The target is a restriction endonuclease type IV Mrr domain-containing protein from Bdellovibrio.

Target sequence, possibly a single domain: MVVLPLWREGLFMVQFLLSTLLSVSAAQAKDIRPLFDALADSGARYEIVGTVCEQVAKLNLEQDYPAPDYYVVTGIYYGNKKHVIGELDVVVFKSSDNKAVLVGEVKCWTNLSSARSKAMDQRQRFKAALSNGGGLIMGCTSQQTGCSFSKKNFKAVEKFVSISQDGGEKRGFDMTLGYSLEEMMVLREQLMQCQQRGECERP

Starting nanobody, numbered sequentially along the chain: QVQLQESGGGLVQPGGSLRLSCAASGFTIGNRALRWYRQAPGEEREFVAFISGSDGRLNYADSVKGRFTISRDNGKNTLYLQMNSLKPEDTAVYFCVAGLQFFGYSWGQGTQVTVSS

Predicted structure:
Amino acid sequence: MVVLPLWREGLFMVQFLLSTLLSVSAAQAKDIRPLFDALADSGARYEIVGTVCEQVAKLNLEQDYPAPDYYVVTGIYYGNKKHVIGELDVVVFKSSDNKAVLVGEVKCWTNLSSARSKAMDQRQRFKAALSNGGGLIMGCTSQQTGCSFSKKNFKAVEKFVSISQDGGEKRGFDMTLGYSLEEMMVLREQLMQCQQRGECERP
Amino acid sequence: QVQLQESGGGLVQPGGSLRLSCAASGFTIGNRALRWYRQAPGEEREFVAFISGSDGRLNYADSVKGRFTISRDNGKNTLYLQMNSLKPEDTAVYFCVAGLQFFGYSWGQGTQVTVSS
Repeated sequence: MVVLPLWREGLFMVQFLLSTLLSVSAAQAKDIRPLFDALADSGARYEIVGTVCEQVAKLNLEQDYPAPDYYVVTGIYYGNKKHVIGELDVVVFKSSDNKAVLVGEVKCWTNLSSARSKAMDQRQRFKAALSNGGGLIMGCTSQQTGCSFSKKNFKAVEKFVSISQDGGEKRGFDMTLGYSLEEMMVLREQLMQCQQRGECERP
Repeated sequence: QVQLQESGGGLVQPGGSLRLSCAASGFTIGNRALRWYRQAPGEEREFVAFISGSDGRLNYADSVKGRFTISRDNGKNTLYLQMNSLKPEDTAVYFCVAGLQFFGYSWGQGTQVTVSS
């Protein structure tokens, strides 16, 4: 490929590069531009590697559990007075009574078997915390309005699911994001760069 | 029905000024991030200006910094771009853009700005 950056044929170079990009994209990857557009104003902490996958999981769950009947929250921590015990990556609530109907653990890891094991450990840790007779302190990992949850919100959870990038279904994940790990990491980089340039909402 | 409609474009001499407006309907702009983009013929769309919905932070492309000002009037549900000291290289179709989060971006139809003697 010959790049001719100093010529007035900037249109030619743009067409050549665009053709090359489109060829590569069509051969390898899904179009992630709709995800970028949906997440550009999220203000999420994309410097944290798992954040992009949690946000895409939220978008997917909102298709299945649409507003206004449901709402989806990412990043709910739980613990006791001394320590945070764990974090719930995504939770679907019914709007009518604020009861959680689905709790999801989201993993975008190269090693999907290890990721699945971690997701199961996180699920069991939370179930144990719900069953304990002691108090449970809960909050959101980001500053959000309406983040007031307790054990009572989790008494009737219908589903606990594990969610991964594509390929996780072969390793026992309950759901996939519909995108590869590579696609998720490209999306993450684009969102981070947008935040760094000041062109997207920041945490 | 979500809609953005730009206005205020036109022909202006170098060094002149224009004020673009973008009226929103079907949603409120109040706590949303809003943007201006522009596109010259045969070129990709280019970022111009950003206003944060959460804290009002402003950002501009280097090529327009100090000359252009993005602002909003939530009472009129309208986004603005004040363009001063206009140059021929500012000639483009200007688009306002609102982030609708789960529904992606909403784009206006565009308004033409032409800077020439």

All structures and changes in binding described here are predicted, not measured.

With R57->Y, N59->L, F102->Y and Y105->R installed, the nanobody is predicted to be a far inferior binder. In the parent sequence, CDR2 residues R57 and N59 hydrogen-bond to the target backbone at R197, G198 and C200. In CDR3, F102 rests on target K58, L59 and E62, and Y105 on target D37 and A40. The variant has no reliable pose. Losing the backbone bonds is a plausible cause, but no substitution is tested alone.

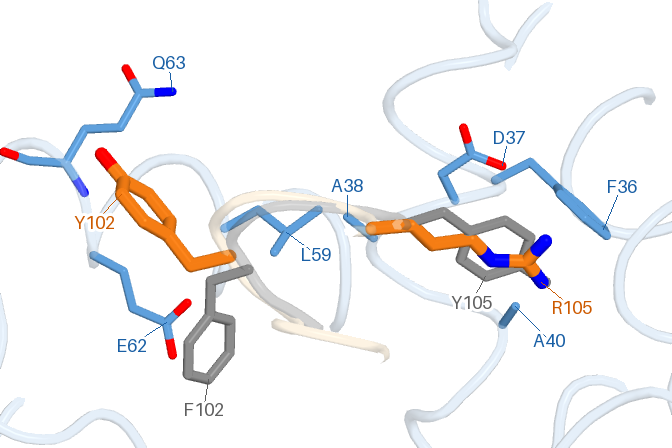
F102->Y and Y105->R near target D37, A40, L59 and E62, with old side chains gray, new ones orange and target residues blue. Only one of the repeated predictions is pictured each time, with dashes for its possible hydrogen bonds; the text follows the consensus of the predictions, so the two can differ.

Due to A33->S, F50->Y, S52->T and G99->K, the modelled interaction is severely undermined. In the parent sequence, A33 in CDR1 lies against target E201, F50 in CDR2 covers target E199 to E201, and S52 hydrogen-bonds to E201. G99 in CDR3 only grazes target D41. Each replacement is larger, so crowding may explain why no convincing complex emerges.

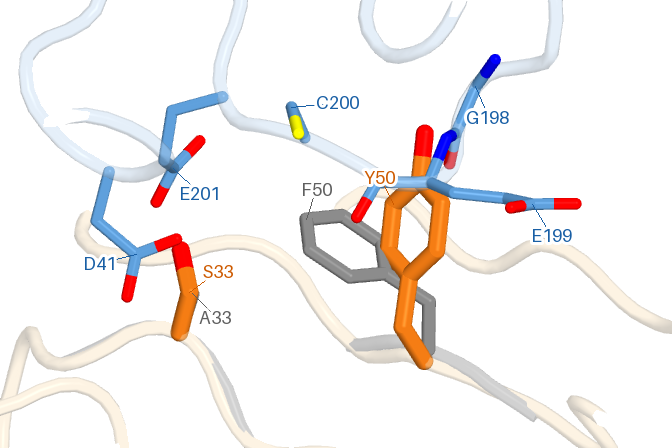
F50->Y and A33->S, overlaid on the earlier pose, with target D41 and G198 to E201.

Summary for F50->Y and S52->V: a large predicted setback, with the binding mode left uncertain. Valine lacks the hydroxyl that binder S52 offers target E201, while tyrosine adds one to the ring lying on the target loop. Either could be responsible.

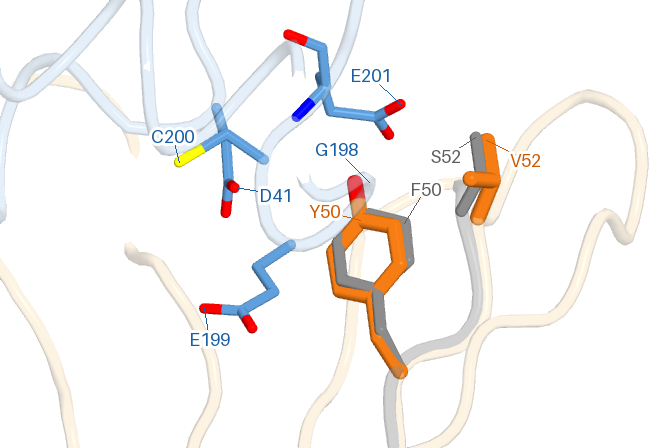
F50->Y and S52->V, overlaid on the earlier pose, beside target G198 to E201.

The variant with F102->M and G104->M in CDR3 is expected to bind more weakly than the parent sequence. M102 keeps none of the phenylalanine's contacts. M104, replacing a glycine that brushed target D37 and A38, meets target V3. The pose shifts, bringing binder V2, R35 and F103 against target M1, L6 and A38, respectively. These gains apparently fail to offset the losses, which include binder S54's hydrogen bond to target E201 and binder Y105's contact with target A40.

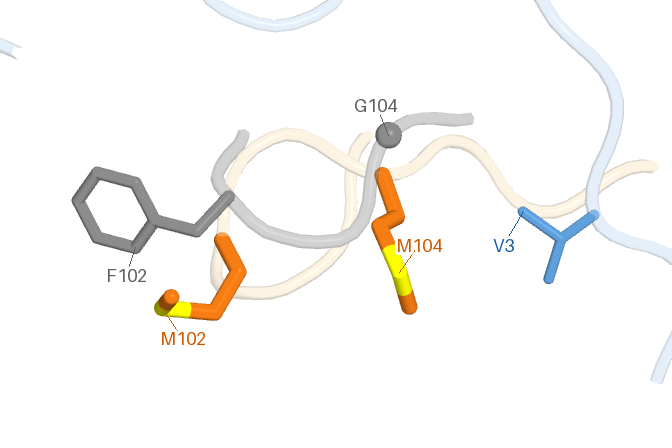
F102->M and G104->M with target V3, the old binder overlaid on the new pose.

With S52->Y and Q101->V installed, the model gives a much poorer binder that it cannot place reliably. Q101 in CDR3 only skims target D37, A38 and D41, whereas S52 bonds directly to target E201. A bulky ring replacing that small donor is the likelier problem, though the effects are not separated.

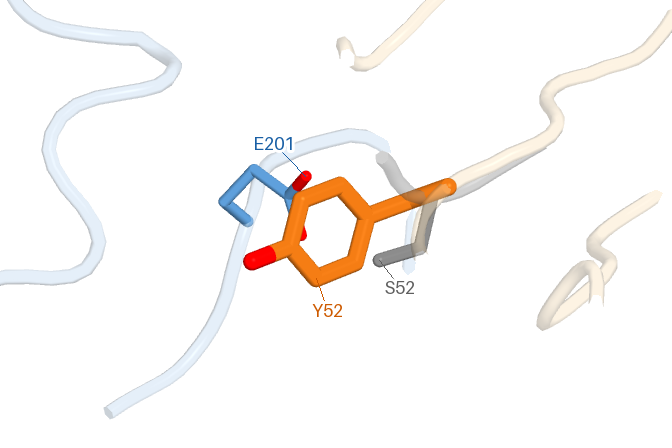
S52->Y, overlaid on the earlier pose, beside target E201.

Due to F103->K, the predicted interaction is reinforced. Neither side chain at this CDR3 position touches the target consistently, so contacts do not explain the gain. Positive charge may suit the acidic site from a distance. This variant becomes the parent sequence.

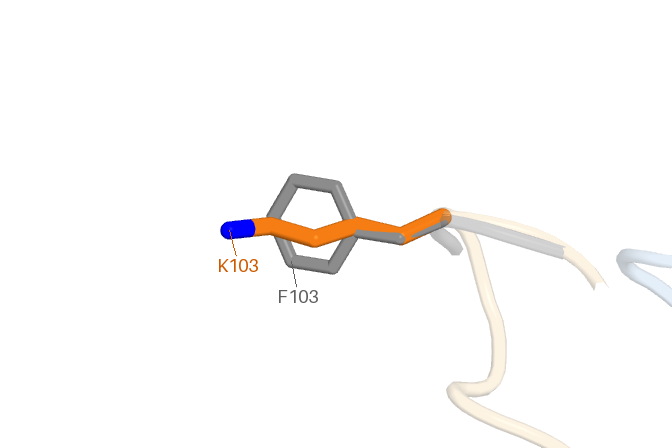
F103->K, with no target residue close enough to draw.

Summary for S54->K and N59->T in CDR2: a predicted improvement. K54 gives up serine's side-chain hydrogen bond to target E201 but keeps the backbone one, lies along E201 and bonds to the backbone of target R202. At binder position 59, the hydrogen bond moves from the backbone of target R197 to that of G198, and packing on G198 persists. The pair may fit the loop more closely, and both are carried forward.

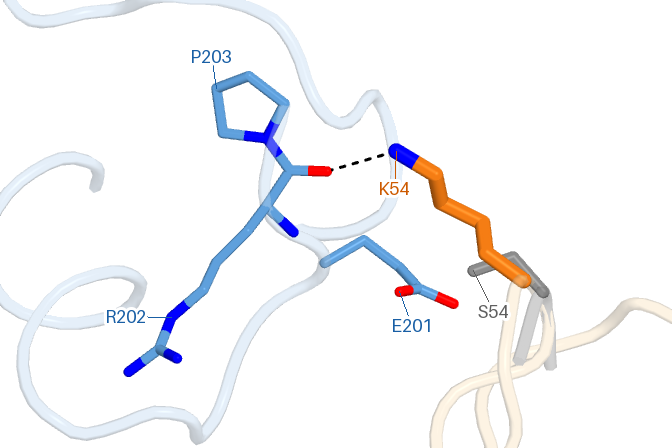
S54->K beside target E201, R202 and P203.

The A33->N variant is computed to bind more weakly than the parent sequence. Alanine rests on target E201, while asparagine contacts target D41 and hydrogen-bonds to it. Meanwhile, binder F50 loses its packing on E201, and binder G53 and K54 lose their backbone bonds to it. The larger side chain seems to buy a new bond at the cost of an established network.

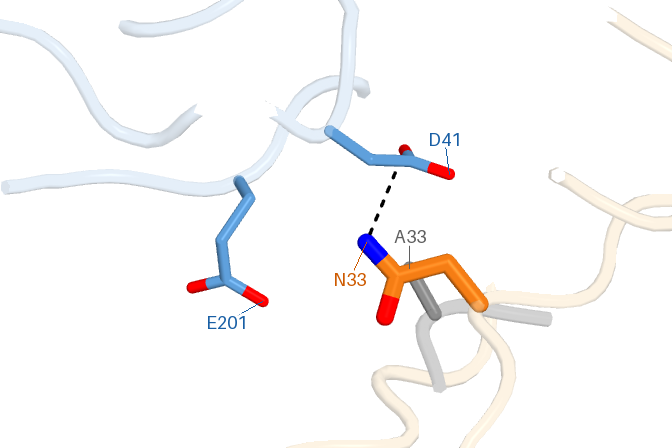
A33->N with target D41 and E201.

With R35->M and S52->R installed, the nanobody is expected to be a far weaker binder, and no dependable pose is found. R35 in CDR1 forms a salt bridge with target D41 and a hydrogen bond to the backbone of target E199, which methionine's side chain cannot reproduce. Arginine at binder position 52 complements the charge of target E201 but may be too long to replace serine.

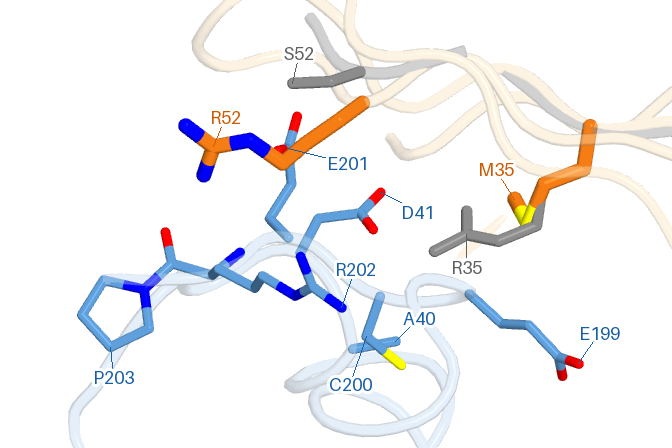
R35->M and S52->R, overlaid on the earlier pose, with target D41 and E199 to R202.

G30->S leaves the modelled interaction essentially undisturbed. Neither residue at this CDR1 position has a lasting target contact, so the added hydroxyl presumably has little to do. The parent sequence keeps glycine.

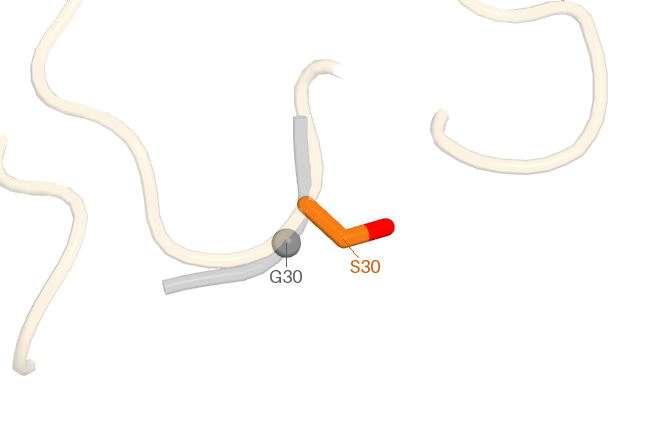
G30->S, with no target residue within drawing range.

Summary for R35->D: a major predicted setback, with no credible complex. This substitution alone removes the salt bridge to target D41 and the bond to the E199 backbone, and would put negative charge near both acidic residues. Lost bonds and repulsion probably both contribute.

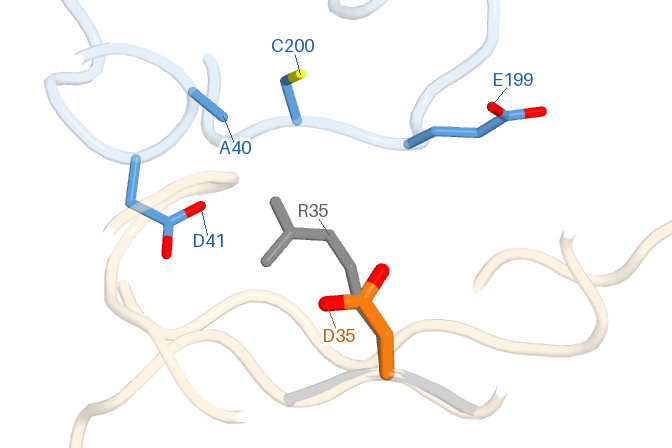
R35->D, overlaid on the earlier pose, near target D41 and E199.

The N31->G variant is predicted to bind about as strongly as the parent sequence. This CDR1 position makes no stable target contact before or after, suggesting that its side chain is dispensable. The parent sequence is unchanged.

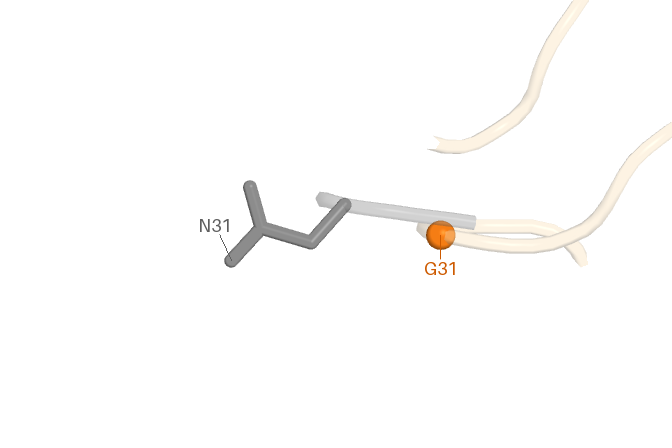
N31->G, with no target residue near enough to show.

With N31->G, K54->N, F102->K and Y105->R installed, the nanobody is predicted to be a superior binder. G31 still makes no steady contact. N54 trades lysine's contacts with target E201 and R202 for a side-chain hydrogen bond to E201. K102 gives up the ring's packing and only brushes target A38, L59 and E62. R105 loses target A40 but forms a salt bridge with target D37, and binder Q101 settles against target D41.

Better charge pairing is a plausible explanation, though the gain belongs to the set. Y105->R also appears in the much weaker first variant, so it guarantees nothing. All four substitutions enter the parent sequence.

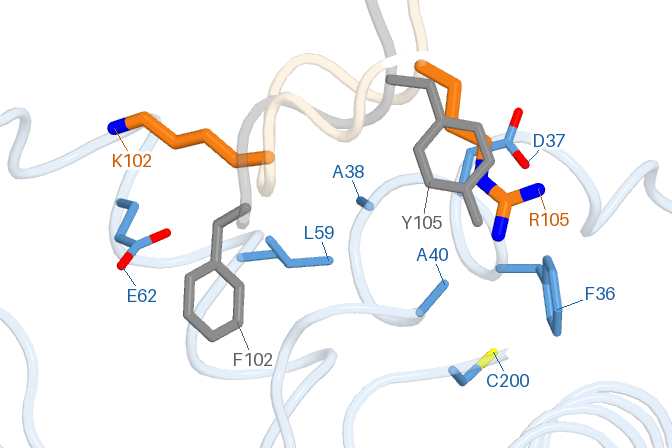
F102->K and Y105->R near target D37, A38, L59 and E62.

Due to R35->Q, S52->E, R57->Y and G99->E, the computed interaction is badly undermined, leaving no trustworthy pose. The variant removes the arginines that pair with target D41 and bond to the backbone of target G198 and C200. It also puts glutamates where binder S52 bonds to target E201 and binder G99 grazes D41, probably adding repulsion.

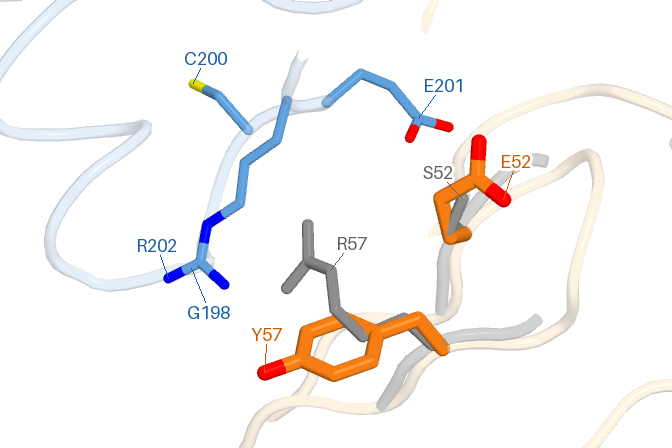
R57->Y and S52->E, overlaid on the earlier pose, with target G198, C200, E201 and R202.

Summary for F50->E, S52->V, G53->P and N54->F: a large predicted setback, without a well-defined complex. Glutamate replaces the ring lying on target E199 to E201. Valine and phenylalanine cannot make the side-chain bonds of binder S52 and N54 to E201, and proline lacks the backbone NH that glycine can donate. Together they likely dismantle the hold of CDR2 on the loop.

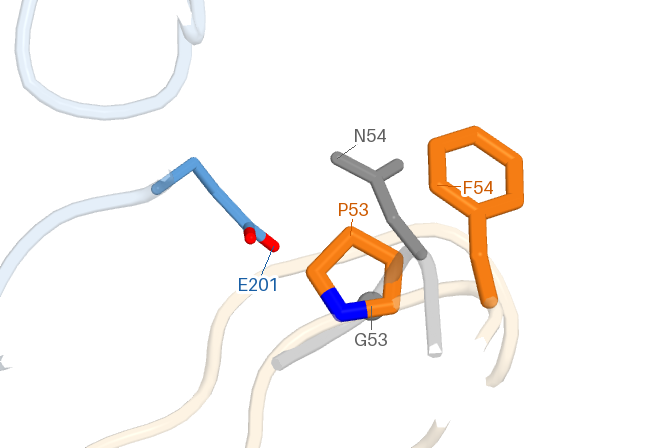
N54->F and G53->P, overlaid on the earlier pose, beside target E201.

The best design carries N31->G, S54->N, N59->T, F102->K, F103->K and Y105->R. It is predicted to bind far better than the starting nanobody, with a confidently modelled interface.

Its sequence is: QVQLQESGGGLVQPGGSLRLSCAASGFTIGGRALRWYRQAPGEEREFVAFISGNDGRLTYADSVKGRFTISRDNGKNTLYLQMNSLKPEDTAVYFCVAGLQKKGRSWGQGTQVTVSS

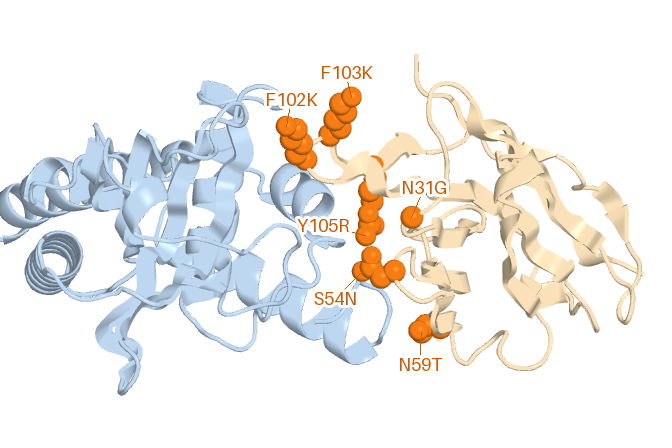
The final complex, with the target pale blue, the binder pale orange and side chains that differ from the start as orange spheres.

The predictions favor a binder that holds the target's G198 to R202 loop while pairing positive charges with target D41 and D37. Binder R35, which links D41 to the loop, has the clearest individual support. Binder R105 pairs with D37, and Q101 bonds to the backbone of D41.

Around target E201, the models favor a small residue at binder position 33 and hydrogen-bond donors from S52, G53 and position 54, where serine, lysine and asparagine are all accommodated. Binder F47 and F50 supply aromatic packing on the loop, and R57 and T59 bond to its backbone, even though R57 sits near the like-charged target R202. Every variant altering F50, S52 or R57 fares far worse, but always with other substitutions present.

Binder positions 30 and 31 tolerate the changes tried, and lysine is favored over phenylalanine at 103. The predictions argue against acidic residues facing target D41 or E201, added bulk at binder positions 33 and 52, and new contacts gained at the expense of the bonds to E201.